# Nanobody substitutions against phosphoglycolate phosphatase

The target was phosphoglycolate phosphatase from Actinomycetes.

Target sequence: MKPPTCLLLDLDGTLVDSAPGVTASAAEALRTVGAPVPDAPTLRGFVGPPMYDTFRHVVGLDEPAARAALAAYRAAYARGGASAATLYDGIPELLDTLVARGLPMGIATSKVQDQAELMARRFGLDSRLRTVCGVSDEAGRTTKRLVIRECVARLRAGGTDVRRPLMVGDRAYDIESAAAEGIPAVHVRWGYGGPAESAGAVACVAEPAELAQLVDLLHHTETAETEDEHA

Starting nanobody, numbered sequentially along the chain: EVQLVESGGGLVQPGRSLTLSCAASGFTYDNYRAGWYRQAPGKQRELVAAILGVVTLHIDSVRGRFTISRDNAKNSIYLQMNSLRPEDTALYYCARSPYSPMYRRYKSYWGQGTQVTVSS

Here is the predicted structure of the unmutated complex.
Amino acid sequence: MKPPTCLLLDLDGTLVDSAPGVTASAAEALRTVGAPVPDAPTLRGFVGPPMYDTFRHVVGLDEPAARAALAAYRAAYARGGASAATLYDGIPELLDTLVARGLPMGIATSKVQDQAELMARRFGLDSRLRTVCGVSDEAGRTTKRLVIRECVARLRAGGTDVRRPLMVGDRAYDIESAAAEGIPAVHVRWGYGGPAESAGAVACVAEPAELAQLVDLLHHTETAETEDEHA
Amino acid sequence: EVQLVESGGGLVQPGRSLTLSCAASGFTYDNYRAGWYRQAPGKQRELVAAILGVVTLHIDSVRGRFTISRDNAKNSIYLQMNSLRPEDTALYYCARSPYSPMYRRYKSYWGQGTQVTVSS
């Protein structure tokens, strides 16, 4: 098992607690299309995966209604939903530690590209990261798998070693999308996903400091094997 | 003097379980990495699982079947090995290293190994 050469970080539920704005905007979108608004625990489950897929397959809207709900969601989120987000405790220290370790990082998020960039800038994340990659209907990049692929491509183009990327996310969608690109994933437990969503992850961590410990563990087990080889 | 002693190996049929234990004496560091490694005949020694604090990792071929754990009160680490396969046949070693985020420390202590044989 080799240390990663770069990290791909989810945004919502991993770096940023965005649930209040996301859930309020989703509720407004459902009202706009005349759909029932589910309870708060159900709405929290909407945070992370692409909102269109949630409207289609979790809420059960048909294609025209789901497209209308998505447009309403994006408009509500842009008007004020994004401002309710906060940074998870320990994220600034984690990112500073990983930068000090020389580990390049990029964001790979289901949030639309311009909103992801604004959020990263608002929290000073862009100064610690090599790229911020979100979804873009214009670019045809509408799935986490395509976002991950683009994030790796941008890192490579910028000179980052991308031989061993490691995805970090709070939802099963992050793990599954990374696996589809042959990329291992770490499940973070401080976000919105439940314990069962860790299936397929190579490791689970309960707080940001543990992710730094995992990186050190991967590095130190590699080093210990080479340093302490038996005769 | 630090000593690590593995136990719990043996001959088992495919699909069965074993629990490996590794007890330490003379190891006084509060922060450490620990791991289980294995070496099959004619192969290089490979990591199986590692632990630092509460953080664990397992190699792909054992994920979901093997679980590393530790008990600091007994100064011991464990490897729970479920659904054993013939390819898991190897000499299993435990190892520990002191850990500090402030500086790198690479001295590792190794056990003598315990044999696991999975055969019909």
């Amino acid at each position: 098992m080799k240390p990663p050469t770069c990290l791909l970080l989810d945004l919502d539920g991993t770096l940023v607690d965005s649930a209040p704005g996301v859930t309020a905007s989703a509720a407004e979108a459902l009202r706009t299309v005349g759909a029932p608004v589910p309870d708060a625990p159900t709405l929290r489950g909407f945070v992370g995966p692409p909102m269109y897929d949630t409207f289609r397959h979790v809420v059960g809207l048909d294609e025209p209604a789901a497209r209308a709900a998505l447009a309403a969601y994006r408009a509500a989120y842009a008007r004020g939903g994004a401002s309710a987000a906060t940074l998870y405790d320990g994220i600034p220290e984690l990112l500073d530690t990983l930068v000090a370790r020389g580990l390049p990082m990029g964001i790979a998020t289901s949030k639309v590209q311009d909103q992801a960039e604004l959020m990263a800038r608002r929290f000073g994340l862009d100064s610690r990261l090599r790229t911020v990659c979100g979804v873009s209907d214009e670019a045809g990049r509408t799935t986490k798998r395509l976002v991950i692929r683009e994030c790796v491509a941008r890192l490579r183009a910028g000179g980052t070693d991308v031989r061993r990327p490691l995805m970090v996310g709070d939802r099963a969608y992050d793990i599954e999308s990374a696996a589809a690109e042959g990329i291992p994933a770490v499940h973070v437990r401080w976000g919105y996903g439940g314990p069962a969503e860790s299936a397929g992850a190579v490791a689970c961590v309960a707080e940001p400091a543990e992710l730094a410990q995992l990186v050190d563990l991967l590095h130190h087990t590699e080093t210990a094997e080479t340093e302490d080889e038996h005769a | 003097e630090v000593q690590l002693v593995e136990s719990g190996g043996g001959l088992v049929q495919p699909g069965r379980s074993l629990t490996l234990s590794c007890a330490a004496s003379g190891f006084t560091y509060d922060n450490y990495r620990a791991g289980w490694y294995r070496q099959a005949p004619g192969k290089q020694r490979e990591l199986v699982a590692a632990i630092l604090g509460v953080v664990t990792l397992h190699i792909d071929s054992v994920r979901g079947r093997f679980t590393i754990s530790r008990d600091n009160a007994k100064n011991s680490i464990y490897l729970q090995m479920n659904s054993l396969r013939p390819e898991d046949t190897a000499l299993y070693y435990c190892a520990r290293s002191p850990y500090s985020p402030m500086y790198r420390r690479y001295k590792s202590y190794w056990g003598q190994g315990t044999q696991v044989t999975v055969s019909s």

All structures and binding changes came from a model's predictions of each variant's interface, not from measurements.

## Round 1: phenylalanine in place of Arg33

Phenylalanine in place of Arg33, in the binder's CDR1, made predicted binding stronger. Both side chains lay against target Leu217 and His220, but an uncharged ring probably suited that partly hydrophobic helix surface better. Binder Ser108 also gained a hydrogen bond to target Glu227. Phe33 was carried forward.

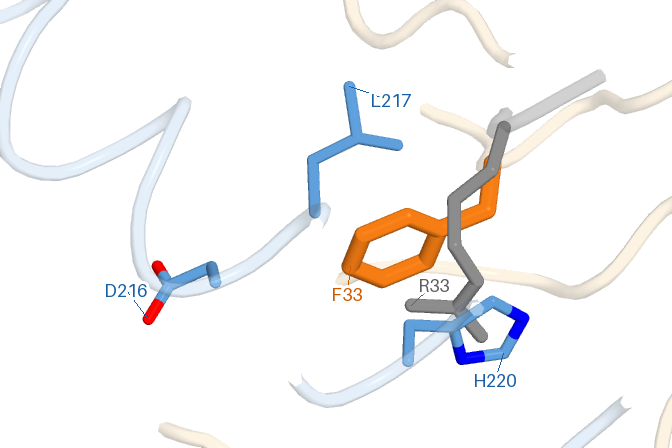
Phenylalanine (orange) in place of Arg33 (gray), with target Asp216, Leu217 and His220 (blue). Throughout, dashed lines are the polar contacts of just the one model drawn; the description keeps to bonds found in a majority of the models.

## Round 2: lysine in place of Tyr99

Lysine in place of CDR3's Tyr99 was computed to be highly unfavorable. The tyrosine had rested against target Asp216 and hydrogen-bonded to it. Although lysine offered a complementary charge, the variant could not be placed reliably on the target, leaving no new contacts to interpret. Tyr99 stayed.

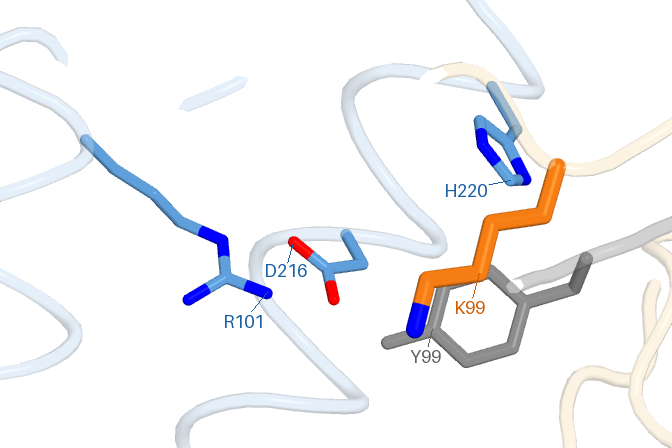
Lysine in place of Tyr99, with target Arg101, Asp216 and His220.

## Round 3: serine in place of Val54, alanine in place of Ser97

Predicted binding was stronger with Ser54 in CDR2 and Ala97 in CDR3, and both were kept. Valine had presented a nonpolar surface to target Glu210, whereas serine hydrogen-bonded to it. Binder position 97 only grazed target His220 before and after. The polar match may have helped, but neither substitution was tested alone.

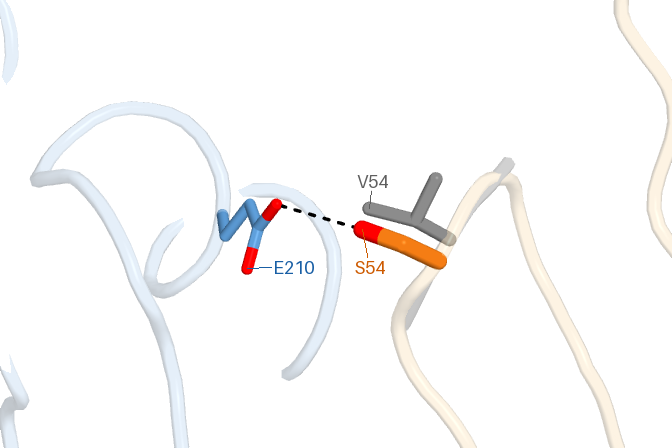
Serine in place of Val54, with target Glu210.

## Round 4: aspartate in place of Arg104

Aspartate in place of CDR3's Arg104 left predicted binding essentially unchanged and was not kept. In the starting design, this arginine had sat near the like charge of target Arg101. By now it had no consistent target contact, nor did aspartate, which may explain why reversing the charge mattered little.

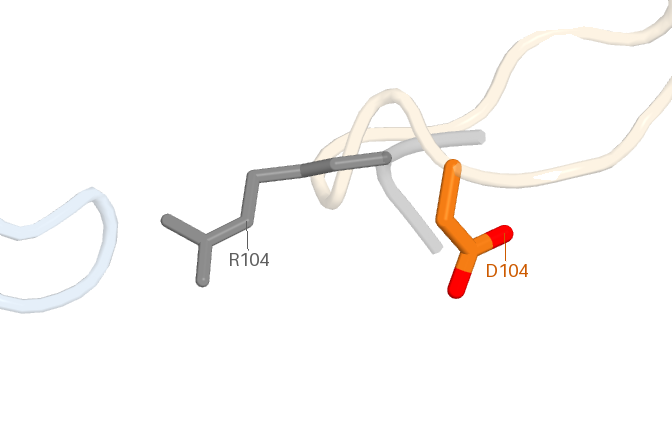
Aspartate in place of Arg104, with the previous binder overlaid on the new pose.

## Round 5: glutamine in place of Tyr99

With glutamine in place of binder Tyr99, predicted binding was weaker. Glutamine merely brushed target Asp216 and His220, reproducing neither tyrosine's hydrogen bond nor its packing. The ring probably supplied both a contact surface and the reach to position a donor, and it was retained.

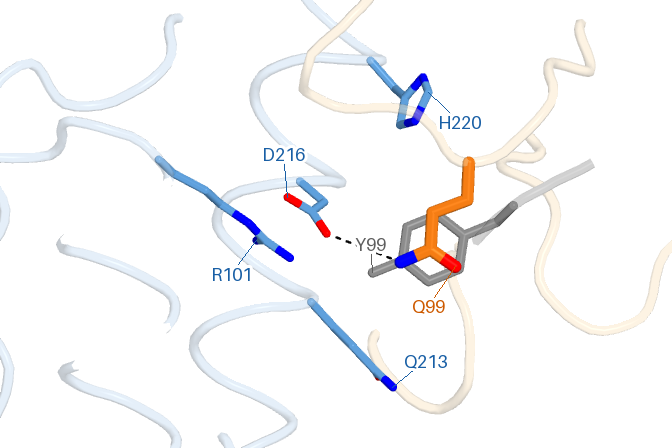
Glutamine in place of Tyr99, with target Gln213, Asp216 and His220.

## Round 6: glycine in place of Arg104, leucine in place of Ser108

Gly104 and Leu108, both in CDR3, were together computed to be about neutral and were not adopted. Glycine lightly touched target Thr223. Leucine exchanged serine's hydrogen bond to target Glu227 for packing against that residue and Ala224. Binder Trp110 also lost its bond to Glu227, while new bonds elsewhere reached target Asp216 and His220, so gains and losses may have cancelled.

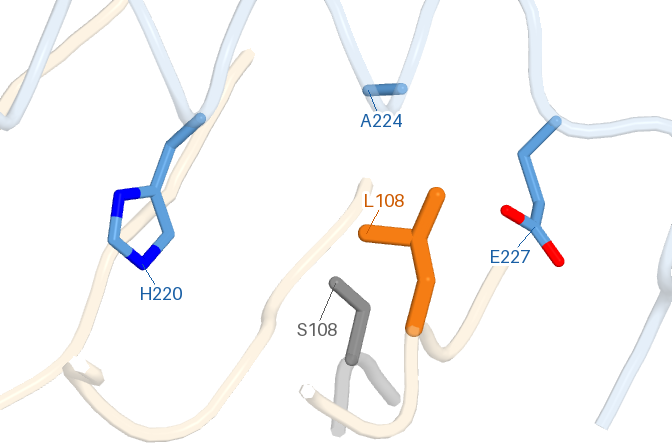
Leucine in place of Ser108, with target His220, Ala224 and Glu227.

## Round 7: tryptophan in place of Arg104, tyrosine in place of Ser108

Putting Trp104 and Tyr108 into the binder weakened predicted binding, and the pair was dropped. Tryptophan reached target Arg101 and His219. Tyrosine hydrogen-bonded to target His220 and lay along Thr223, Ala224 and Glu227. Binder positions 108 and 110 lost their bonds to Glu227, but that had also happened in round 6, so the contacts did not explain the decline.

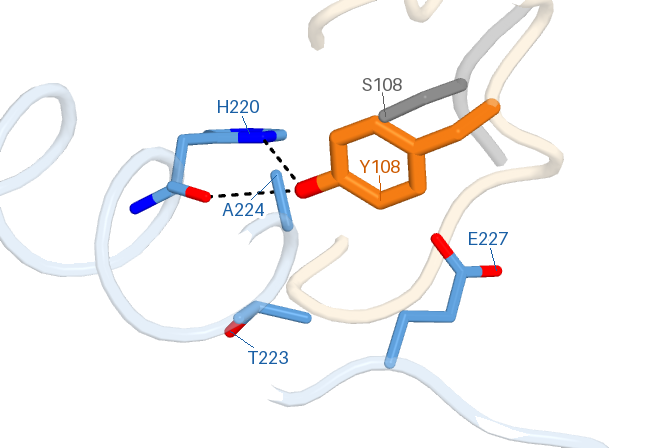
Tyrosine in place of Ser108, with target His220, Thr223, Ala224 and Glu227.

## Round 8: lysine in place of Tyr99, tyrosine in place of Arg104

The CDR3 combination of Lys99 and Tyr104 was computed to be unfavorable and was set aside. Lysine found no lasting partner, forfeiting the hydrogen bond to target Asp216, and binder Phe33 lost contact with target Leu217. Tyr104 settled against target Asp216 and His219, apparently without making up the loss.

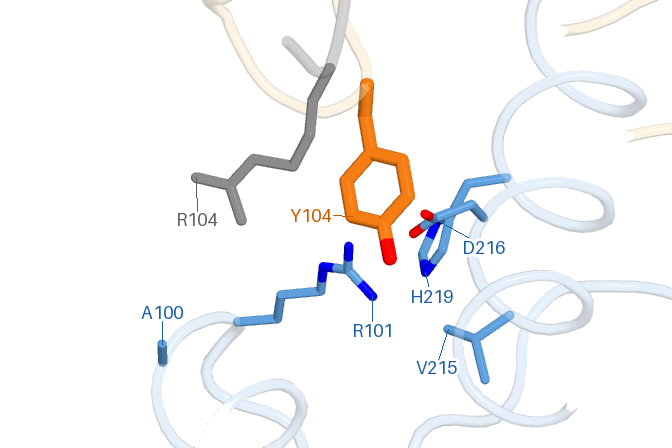
Tyrosine in place of Arg104, with target Arg101, Asp216 and His219.

## Round 9: glycine in place of Met102, glutamine in place of Ser108

Gly102 and Gln108 in CDR3 gave stronger predicted binding and joined the best design so far. Methionine had made no stable contact, while glycine skimmed target Arg101 and Asp216. Glutamine hydrogen-bonded to target His220, whereas serine had bonded to Glu227. Its longer polar side chain or glycine's flexibility may have helped, even though binder Arg45, Ser54 and Trp110 lost hydrogen bonds to the target.

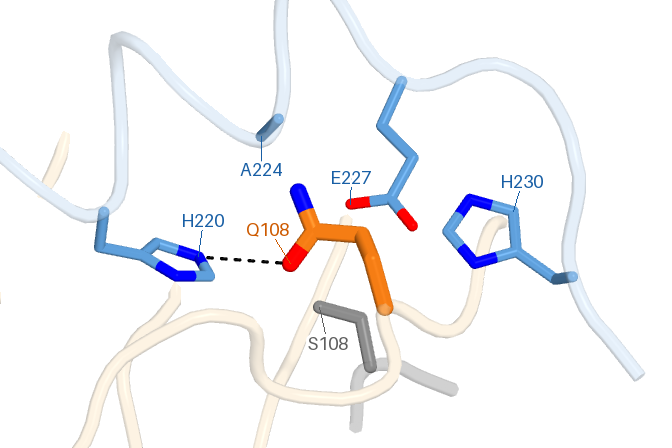
Glutamine in place of Ser108, with target His220, Ala224 and Glu227.

## Round 10: aspartate in place of Leu57

Predicted binding was far weaker with aspartate in place of CDR2's Leu57, so leucine remained. It had nestled against target Met1 and Leu218. Aspartate still touched Leu218 and hydrogen-bonded to the Met1 backbone, but that probably could not repay the cost of removing water from a charge among hydrophobic side chains.

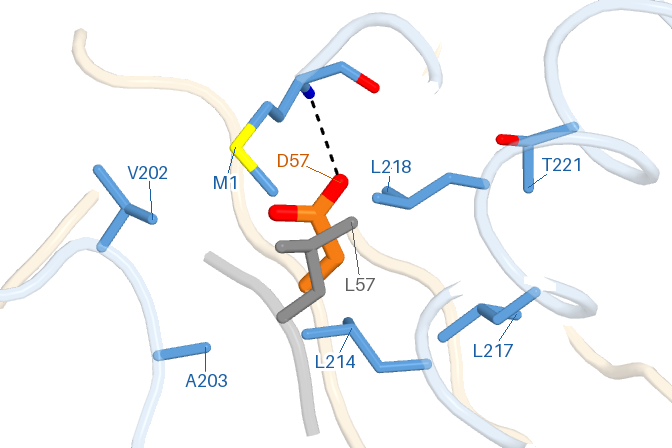
Aspartate in place of Leu57, with target Met1, Leu214, Leu217 and Leu218.

## Round 11: phenylalanine in place of Leu52, valine in place of Leu57

Phe52 and Val57 in CDR2 made little difference to predicted binding and were not carried forward. Phenylalanine kept leucine's contacts with target Gln213 and Leu217. Valine held on to target Met1 and Leu218 and added Leu217. Both preserved hydrophobic character, the likely reason the pair was tolerated.

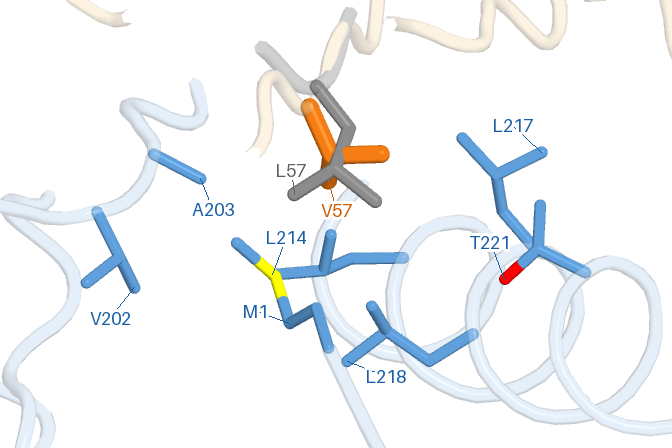
Valine in place of Leu57, with target Met1, Leu217 and Leu218.

## Round 12: tryptophan in place of both Leu57 and Lys107

Tryptophans at CDR2 position 57 and CDR3 position 107 were computed to be unfavorable, and neither was kept. Trp57 retained contact with target Met1 and Leu218. Trp107 leaned on target His220 and Ala224, whereas lysine had only grazed Ala231. Binder Gln108 lost its hydrogen bond to His220, and framework Leu47 its backbone bond to target Glu225, suggesting that bulk at either site disturbed the fit.

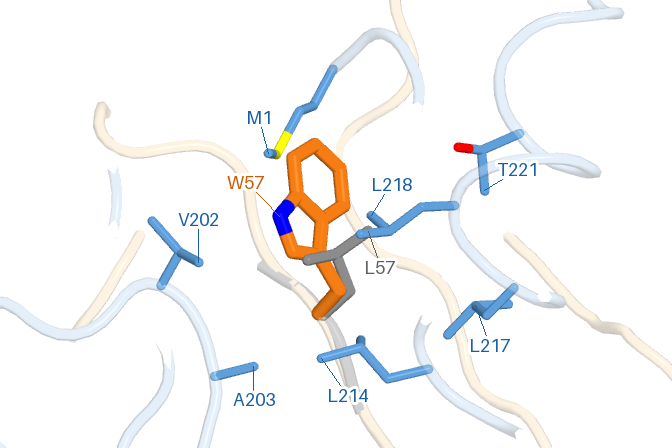
Tryptophan in place of Leu57, with target Met1, Leu217 and Leu218.

## Round 13: phenylalanine in place of Thr56

Phenylalanine in place of CDR2's Thr56 led to weaker predicted binding, so threonine stayed. Either residue scarcely reached target Ala203, and neighboring binder Leu57 gained contact with target Leu217. These contacts offered no clear explanation.

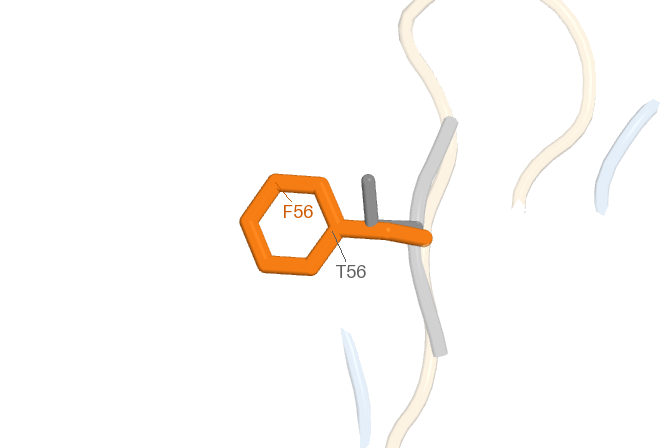
Phenylalanine in place of Thr56, with no target residue near enough to show.

## Round 14: valine in place of Ile59, threonine in place of Gln108

With Val59 in CDR2 and Thr108 in CDR3, predicted binding was weaker than for the best design so far, which stood. Valine brushed target Met1, where isoleucine had lacked a steady contact. Threonine hydrogen-bonded to target Glu227, as serine once had, giving up His220. This hinted that glutamine's reach mattered, although the paired substitution left the cause open.

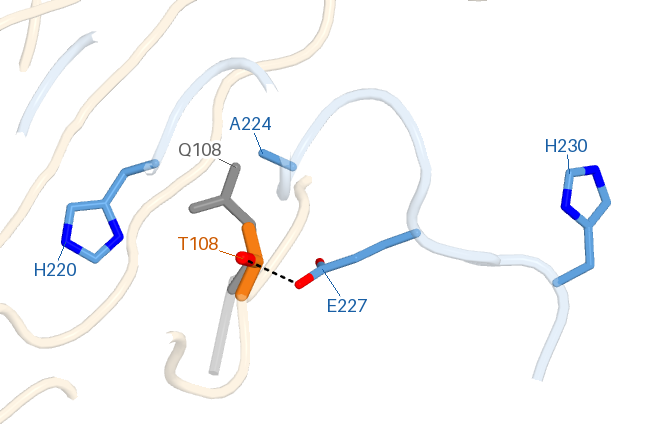
Threonine in place of Gln108, with target His220, Ala224 and Glu227.

## Round 15: asparagine in place of Phe33, arginine in place of Pro101

Asn33 in CDR1 with Arg101 in CDR3 was computed to be unfavorable and was discarded. Phenylalanine had covered target Asp216, Leu217 and His220; in a changed binding pose, asparagine touched Leu217 and hydrogen-bonded to Gln213. Binder position 101 traded faint contacts with target Arg101 and Asp216 for a glancing one with Ala209. Losing either the aromatic surface or proline's rigidity could have been responsible.

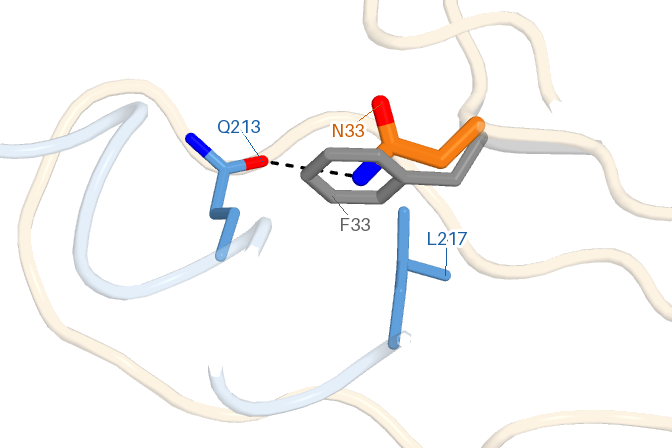
Asparagine in place of Phe33, with target Gln213 and Leu217 and the previous binder overlaid on the new pose.

## Round 16: phenylalanine in place of Val55, histidine in place of Arg105

Phe55 in CDR2 and His105 in CDR3 made predicted binding much weaker and were not retained. Phenylalanine kept valine's contacts with target Glu210 and Leu214 and added Val205 and Gln213, but framework Arg63 no longer packed against target Val202. Histidine lost arginine's contact with target Thr223. Crowding by the ring, the lost CDR3 contact, or both may have contributed.

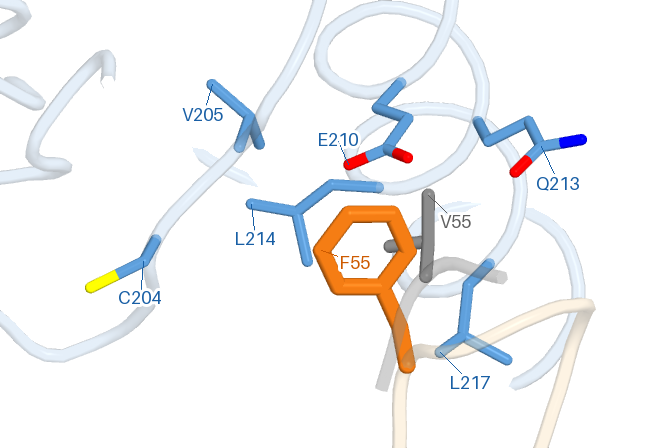
Phenylalanine in place of Val55, with target Val205, Glu210, Gln213 and Leu214.

## The final design and what the predictions favored

The best design overall came from round 9. It carried the substitutions to Phe33, Ser54, Ala97, Gly102 and Gln108, with a confidently modelled interface and far stronger predicted binding than the start.

Final nanobody: EVQLVESGGGLVQPGRSLTLSCAASGFTYDNYFAGWYRQAPGKQRELVAAILGSVTLHIDSVRGRFTISRDNAKNSIYLQMNSLRPEDTALYYCARAPYSPGYRRYKQYWGQGTQVTVSS

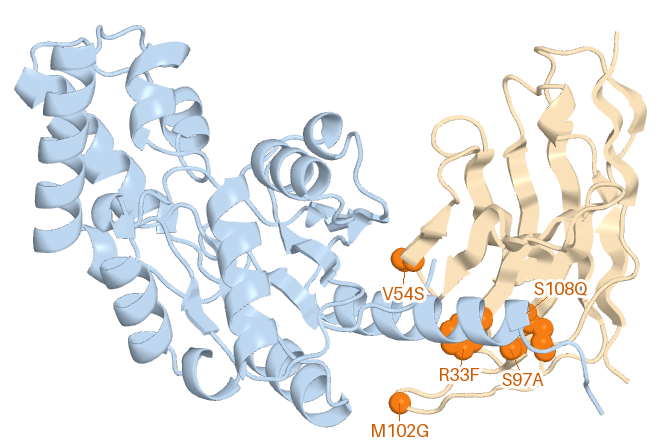
The final complex, with the target pale blue, the binder pale orange and side chains that differ from the start as orange spheres.

The predictions favored a hydrophobic binder surface against the target's helical Leu214, Leu217 and Leu218 and nearby Met1. That surface comprised an aromatic ring at binder position 33 and modest aliphatic side chains at 50, 52, 55 and 57, though phenylalanine at 52 was tolerated alongside valine at 57.

Around this patch, they favored hydrogen bonds from binder Tyr99 to target Asp216 and, on evidence from paired substitutions only, from binder Gln108 to target His220. Framework Tyr37 and Leu47 met target Glu225, while binder Arg63 and Arg105 met target Val202 and Thr223, respectively.

The predictions argued against a negative charge at binder position 57, lysine or glutamine at 99, and phenylalanine at 56. Larger aromatics at 55, 57, 104, 107 and 108 appeared only in unfavorable pairs, often despite added contacts, so extra contact alone was a poor guide to stronger predicted binding.